Side-chain swaps in a minibinder against a putative head tail adaptor

The site on this putative head tail adaptor posed a mixed chemical problem: charged side chains, exposed backbone and hydrophobic patches lay close together across its strands and loops. An 88-residue helical minibinder had to accommodate them all. The structures were modeled, and every binding effect described here is a prediction drawn from them, not a measurement.

Target sequence: MNVNPGELNKRIEIKTFDKKTGESILVRKCWAKITNTSGKEIIKNNVDIESVESRFLVRYSVIPVTKNMEIHFRDMIFDIQYTNEYGYSKQYVEILATFKDWNSK

Starting binder: SEEVRELRKIVSMLKNDLESLRLDAEIVNQPNFLKLLKLIKDGPTPATVKAMRAEVKQLIKEAKAELKEAKKELKKAEKEEKKKKKNN

This is the structural model for those sequences.
């Protein structure tokens, strides 16, 4: 997979859930390239929500990102399904995630 | 030119990469980071945190060097483009 310069321009947060406190805890805050792999757009207020998968390309980090974490992008929440790290040089990580819900503030 | 435009995109991406690493450092350097790490990693110790803090510092150093080199290449390409326009 080739990284296109200038396309990691979307700000995301990656969070995990602390069962003891009931809180979402920030794990990473980074720039990402976001690609919708389902070919469908996520539309707020649509009562018929379809399964949407997205790929998030982010810079490699020392902080592990694992499945069961969430990605927050704008007011959208995605469940992380898996991650793929490219090579031992560790420059970029691809995260596959599915749309879960809208952020209920 | 095409070369200048592509180099500008690379510089912009490397700036964002560096910011992402600096944000990682902010998280890793929090006093309670070990407590967070226990939620997401099996068997972390204070030595694990120390190693991660050292690694993120090294990654930032490398990202700064990459950005500096890319900026140098961009400036060179912009100067070359001006020479070509003047000579053509």
């Amino acid at each position: 997979m080739n990284v296109n310069p200038g396309e990691l321009n979307k700000r995301i947060e990656i969070k995990t859930f602390d069962k003891k406190t009931g809180e979402s805890i920030l794990v990473r805050k980074c720039w990402a390239k976001i690609t919708n792999t389902s070919g469908k757009e996520i539309i707020k207020n649509n009562v018929d929500i379809e399964s949407v998968e997205s790929r998030f390309l982010v810079r490699y980090s020392v902080i592990p990102v694992t499945k069961n974490m969430e990605i927050h992008f704008r007011d959208m929440i995605f469940d992380i399904q898996y991650t793929n790290e490219y090579g031992y040089s560790k420059q970029y990580v691809e995260i596959l995630a599915t749309f879960k819900d809208w952020n209920s503030k | 030119s095409e070369e200048v435009r592509e180099l500008r995109k690379i510089v912009s991406m490397l700036k964002n990469d560096l910011e992402s690493l600096r944000l990682d450092a902010e998280i890793v350097n929090q006093p309670n980071f070990l407590k967070l790490l226990k939620l997401i990693k099996d068997g972390p110790t204070p030595a694990t945190v120390k190693a991660m803090r050292a690694e993120v510092k090294q990654l930032i150093k490398e990202a700064k060097a990459e950005l500096k080199e890319a900026k140098k290449e961009l400036k060179k390409a912009e100067k070359e483009e001006k020479k070509k326009k003047k000579n053509n």

Binder helix 1 ran along the site, with helices 2 and 3 touching neighboring patches. Each variant was made from the template, the best design up to then, and compared with it. Swaps always refer to the binder.

The first variant was Asp24Glu + Leu36Met. Asp24, in helix 1, made a salt bridge to target Arg28 and a hydrogen bond to target Ser61, while Leu36, in helix 2, only grazed the target. Relative to the starting template, the pair seemed to disfavor complex formation in the model. Glu24 kept the hydrogen bond but lost the bridge, perhaps because its extra carbon misplaced the charge.

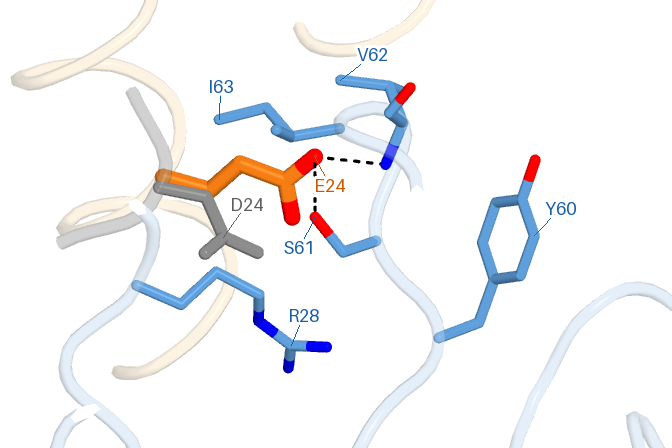
Asp24Glu near target Arg28, Ser61 and Ile63, with the old side chain gray, the new one orange and target residues blue. These views use one predicted model apiece and draw its polar contacts as dashes; only those that persist from model to model count as bonds in the text.

Asp24Glu + Val28Phe + Glu55Leu also changed two residues facing a hydrophobic target loop: Val28 touched its Ile63, and Glu55, in helix 3, its Val62. The predicted binding was greatly weakened. The bridge to target Arg28 vanished again, Phe28 scarcely reached the loop and Leu55 made no lasting contact, so the added hydrophobic bulk apparently found nowhere to settle.

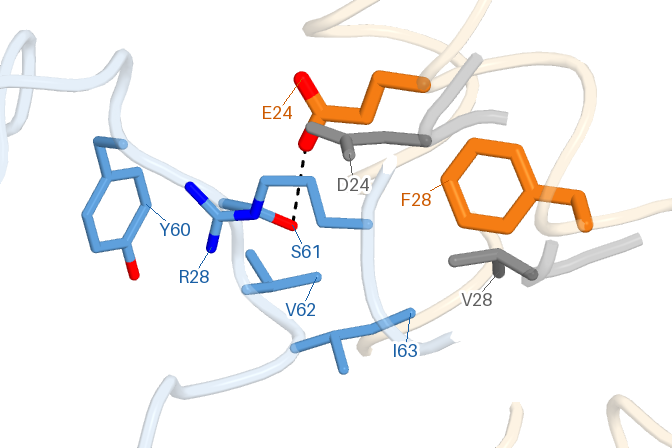
Asp24Glu and Val28Phe with target Arg28, Ser61, Val62 and Ile63.

Asn16Lys + Glu19Ile altered two neighbors of target Trp31. Asn16 also hydrogen-bonded to the backbone of target Leu8, and Glu19 bonded to both Trp31 and target Arg11. The complex was predicted to form less readily. Lys16 retained only its Trp31 contact and Ile19 had no steady partner, suggesting that the lost polar bonds mattered.

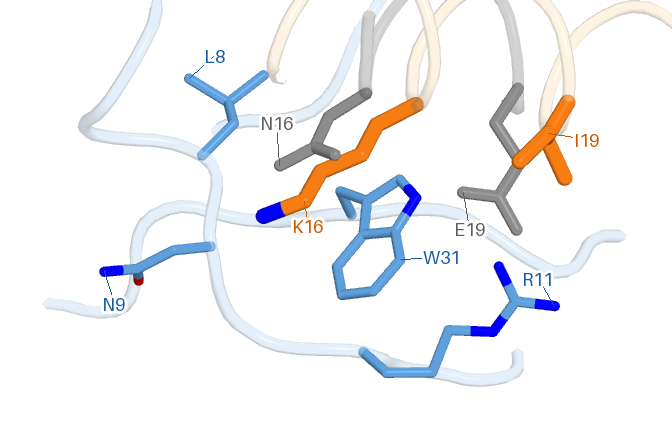
Asn16Lys and Glu19Ile with target Leu8, Arg11 and Trp31.

In Glu6Met + Ala63Gln, the old residues did little: Glu6 had no stable contact, and Ala63 just brushed target Arg59. This variant ranked higher for predicted binding and became the template. Met6 rested on target Pro5 and Gln63 hydrogen-bonded to Arg59, although binder Asp17 lost its salt bridge to that arginine. Either new contact could have supplied the gain.

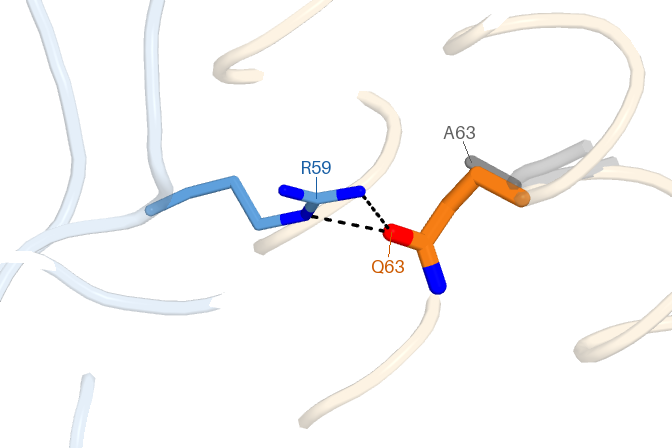
Ala63Gln beside target Arg59.

Ile10Leu + Glu55Lys came next. Ile10 touched target Pro5, and in this template Glu55 paired with target Lys90 as well as touching Val62. The swaps produced a large loss in computed binding. Leu10 lost its contact, and Lys55 replaced the salt bridge with a like charge, plausibly repelling Lys90.

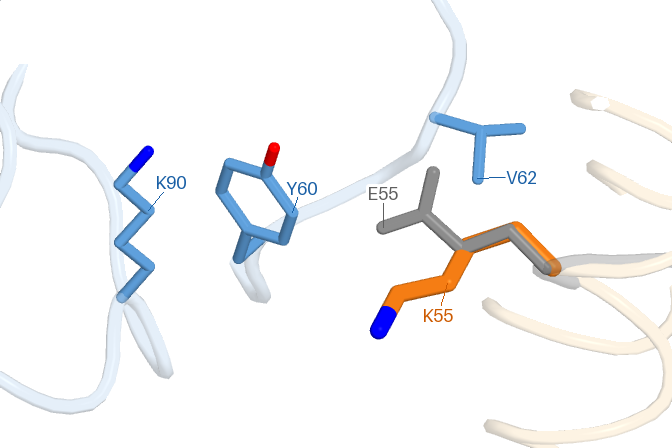
Glu55Lys with target Tyr60, Val62 and Lys90.

Lys9Val + Asn16Ile + Ser20Glu changed three helix 1 residues, which respectively touched target Pro5, bonded to the target's Leu8 backbone and bonded to its Trp31 backbone. The binder was rendered less potent in the prediction. Glu20 preserved its bond, but Val9 lost contact and Ile16, with no polar side-chain group, dropped the Leu8 bond. Those losses were the likelier cost.

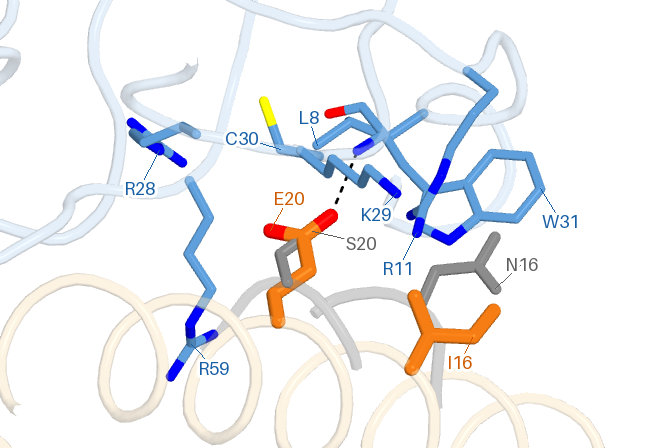
Ser20Glu and Asn16Ile with target Leu8, Cys30 and Trp31.

Met13Ala + Glu55Leu replaced a methionine lying on target Pro5 and the partner of target Lys90. In the model, the pair seemed to disfavor the complex strongly. Ala13 still touched Pro5, but binder Lys9 and Ile10 no longer did, and Leu55 could form no salt bridge. Both patches may have suffered.

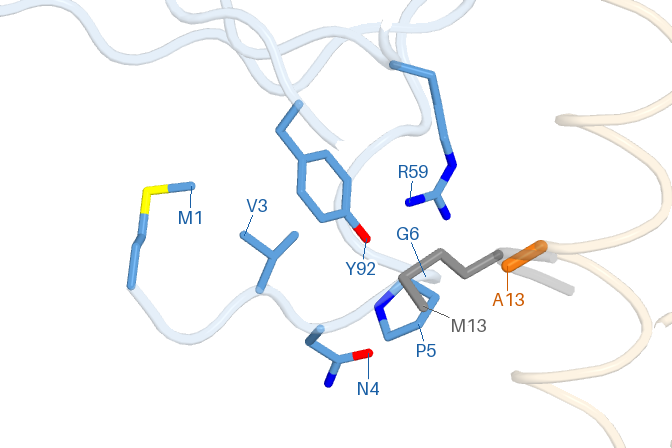
Met13Ala with target Val3, Asn4 and Pro5.

Ile27Met + Val28Ile + Gln63Tyr exchanged two residues against target Ile63 and the glutamine bonded to target Arg59. The binding prediction fell sharply. All three replacements kept their partners, so local contacts did not explain it. Elsewhere, binder Asn16 and Asp17 lost their hydrogen bonds to target Leu8 and Tyr92, hinting at a shifted helix.

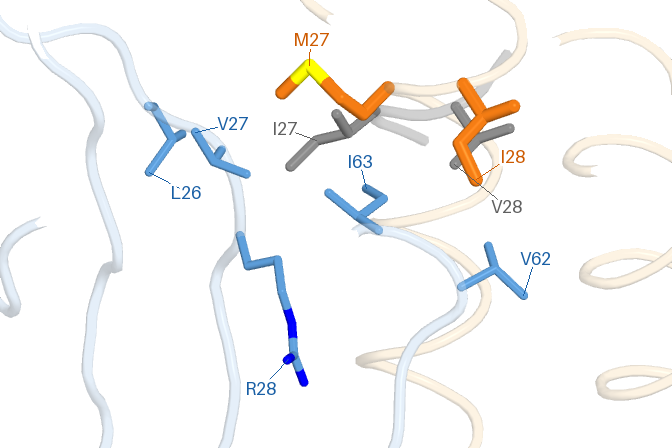
Ile27Met and Val28Ile with target Leu26, Arg28 and Ile63.

Met13Leu + Asp24Asn + Leu59Lys involved residues that met target Pro5, Arg28 and Tyr60, respectively. The complex was expected to form far less readily. Leu13 and Lys59 held their contacts, whereas neutral Asn24 kept only the hydrogen bond to target Ser61. The missing salt bridge probably contributed.

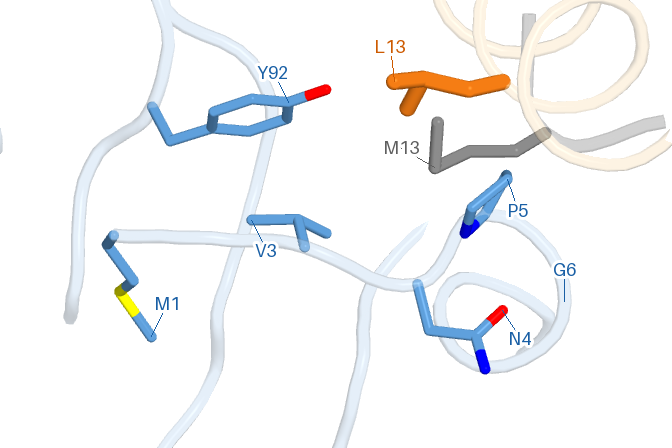
Met13Leu with target Val3, Asn4 and Pro5.

Asn16Gly + Ser20Gly + Glu73Lys replaced the two residues bonded to target backbone at Leu8 and Trp31, plus a helix 3 glutamate with no steady contact. Against the template, it ranked far lower for predicted binding. Both bonds disappeared, and Lys73 found no partner. Glycine may also have loosened the helix.

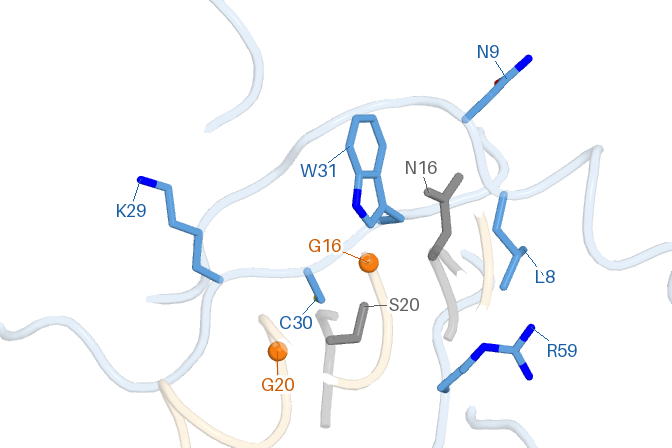
Ser20Gly and Asn16Gly with target Leu8, Cys30 and Trp31.

Glu19Thr + Ile27Val + Gln63Tyr revisited the partners of target Arg11, Ile63 and Arg59. It produced a large predicted loss of binding. Val27 and Tyr63 kept their contacts, but short, uncharged Thr19 engaged neither Arg11 nor target Trp31, a plausible part of the cost.

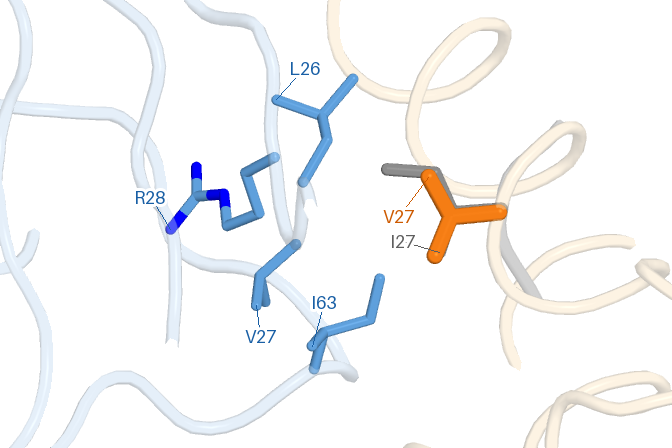
Ile27Val with target Leu26, Arg28 and Ile63.

Glu19Asp + Leu23Ser shortened the acid bonded to target Arg11 and Trp31, and replaced a leucine lying against target Lys29. The pair rendered the binder more potent in the model and was carried forward. Both new residues kept the same contacts, leaving the gain unexplained, though serine may have suited these charged surroundings better.

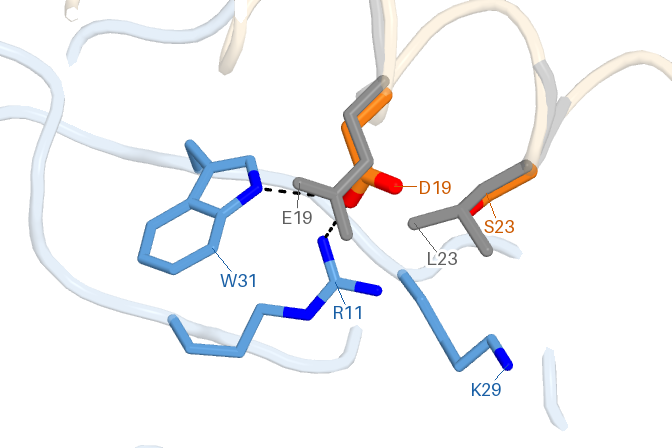
Glu19Asp and Leu23Ser with target Arg11, Lys29 and Trp31.

Ser23Asp + Gln63Ala changed the serine beside target Lys29 and the glutamine bonded to target Arg59. Relative to the new template, it seemed to disfavor the modeled complex. Asp23 gained a salt bridge to target Arg11, and binder Asp17 and Glu66 bridged to Arg59, but Ala63 lost contact. Extra ion pairs evidently guaranteed nothing.

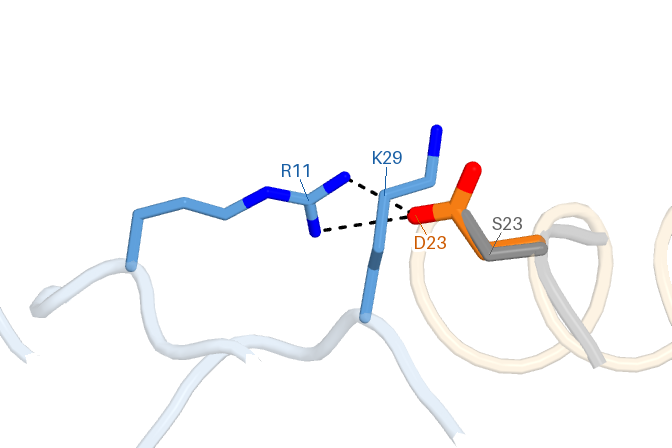
Ser23Asp with target Arg11 and Lys29.

Asp24Asn + Leu59Phe replaced the acid paired with target Arg28 and the leucine on target Tyr60. Predicted binding was weakened. Phe59 spread onto target Val62 and Lys90, while Asn24 touched Arg28 without a salt bridge. Broader packing apparently failed to make up for the lost charge.

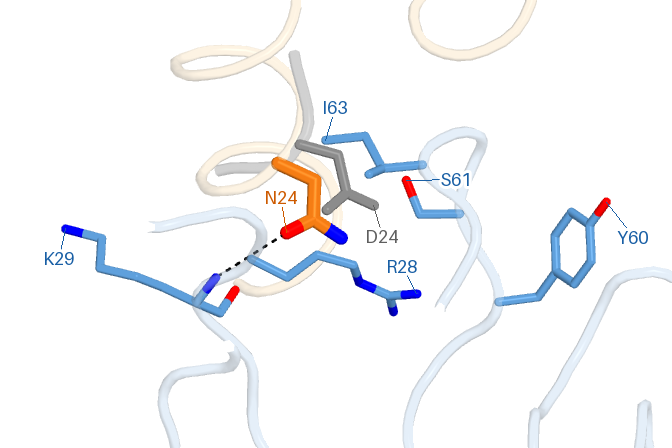
Asp24Asn with target Arg28, Ser61 and Ile63.

Asn16Val + Asp19Met put hydrophobic residues in place of those bonded to target Leu8, Arg11 and Trp31. The complex was predicted to form much less readily. Both still touched Trp31, but their polar bonds went, as did that of binder Ser20. Covering the tryptophan seemed insufficient.

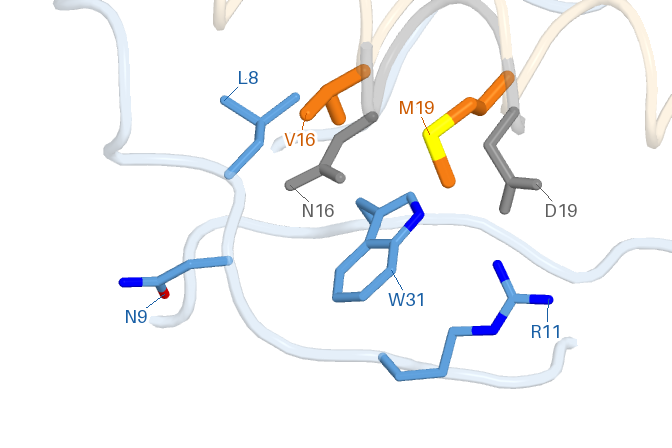
Asn16Val and Asp19Met with target Leu8, Arg11 and Trp31.

Asn16Tyr + Ser20Phe placed rings where small side chains had bonded to target backbone at Leu8 and Trp31. The variant ranked far below the template in computed binding. Tyr16 only skimmed Trp31, and Phe20 lay against target Arg28, Cys30, Arg59 and Ser61. Both bonds were lost, perhaps because the rings kept the helix from seating closely.

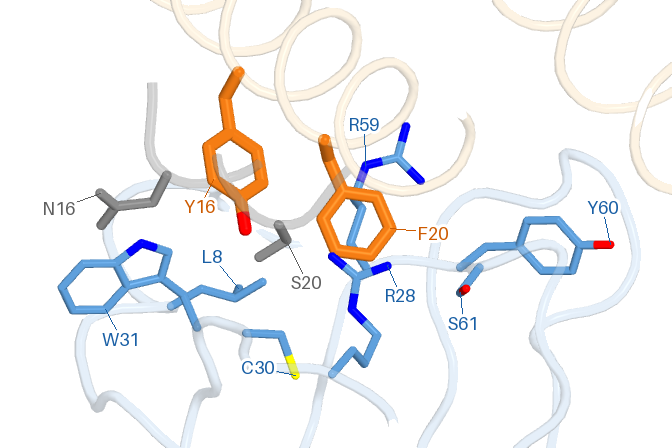
Ser20Phe and Asn16Tyr with target Leu8, Cys30, Trp31 and Arg59.

In Ile10Leu + Asp17His + Leu59Ile, the old residues touched target Pro5, Arg59 and Tyr60, respectively, and Asp17 also hydrogen-bonded to target Tyr92. The swaps produced a predicted gain in binding and entered the template. His17 kept the aspartate's contacts and added target Leu8, while binder Met13 reached target Asn4 and Glu7. Leu10 made only glancing contact and Ile59 stayed on Tyr60. The histidine ring plausibly filled its site better, though its effect was not isolated.

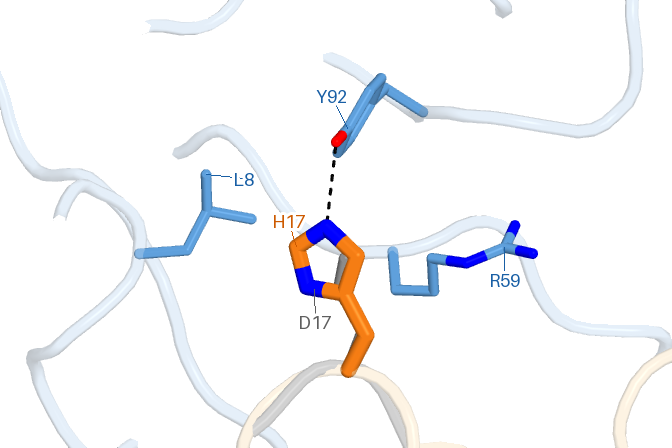
Asp17His with target Leu8, Arg59 and Tyr92.

Lys9His + Asp19Glu changed the lysine lying along target Pro5 and Gly6, and lengthened the acid at target Arg11. The binder became far less potent in the prediction. Glu19 kept every contact, but His9 lost its backbone hydrogen bond to Gly6, and binder Met6 and Met13 lost contacts nearby. A weaker hold on the target's N-terminal loop was the likelier cause.

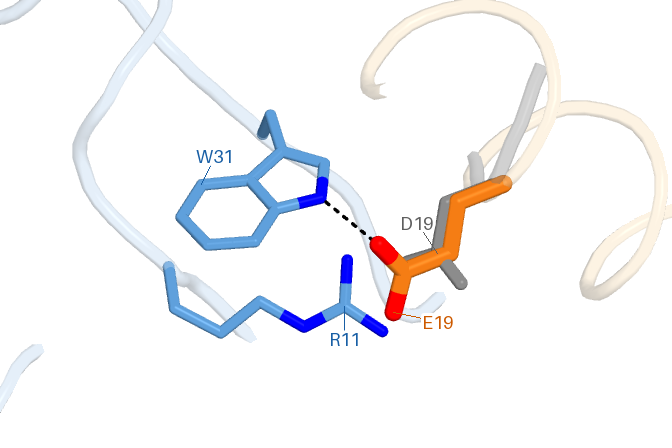
Asp19Glu with target Arg11 and Trp31.

Leu10Glu + Asn16Tyr + Met52Glu replaced a leucine at the fringe of target Pro5, the asparagine bonded to target Leu8, and a helix 3 methionine against target Val62 and Ile63. The swaps seemed to disfavor the predicted complex strongly. No reliable binding arrangement emerged, so contacts could not be read. Charge against the hydrophobic loop and another tyrosine at binder position 16 were both suspects.

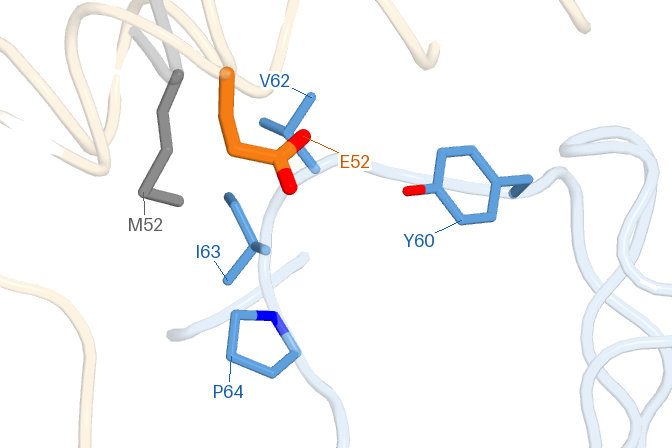
Met52Glu, with the variant laid onto the earlier design's pose, near target Val62, Ile63 and Pro64.

The best design overall carried Glu6Met + Ile10Leu + Asp17His + Glu19Asp + Leu23Ser + Leu59Ile + Ala63Gln. It ranked far above the start for predicted binding, with a confidently modeled interface.

Final binder: SEEVRMLRKLVSMLKNHLDSLRSDAEIVNQPNFLKLLKLIKDGPTPATVKAMRAEVKQIIKEQKAELKEAKKELKKAEKEEKKKKKNN

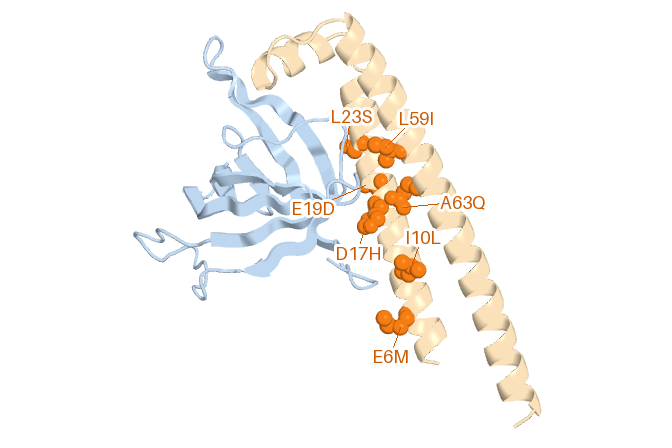
The whole final complex, with the target pale blue, the binder pale orange and side chains that differ from the start as orange spheres.

Because swaps always came in groups, the lessons for single positions remained inferences. The predictions favored a compact polar core on binder helix 1: Asn16 and Ser20 bonded to target backbone, an acid at 19 for target Arg11 and Trp31, and Asp24 for target Arg28 and Ser61. Histidine at binder position 17 suited target Leu8, Arg59 and Tyr92, and a small serine at 23 suited target Lys29.

Around that core, the predictions favored binder Met6, Lys9 and Met13 along the target's Pro5 loop, and aliphatic side chains at binder positions 27, 28, 40, 52, 56 and 59 along the target stretch from Tyr60 to Pro64. On helix 3, they favored Glu55 near target Lys90 and Gln63 at target Arg59. They argued against replacing binder Asn16, lengthening or neutralizing Asp24, removing the acids at 19 or 55, and trading well-placed hydrogen bonds for hydrophobic bulk.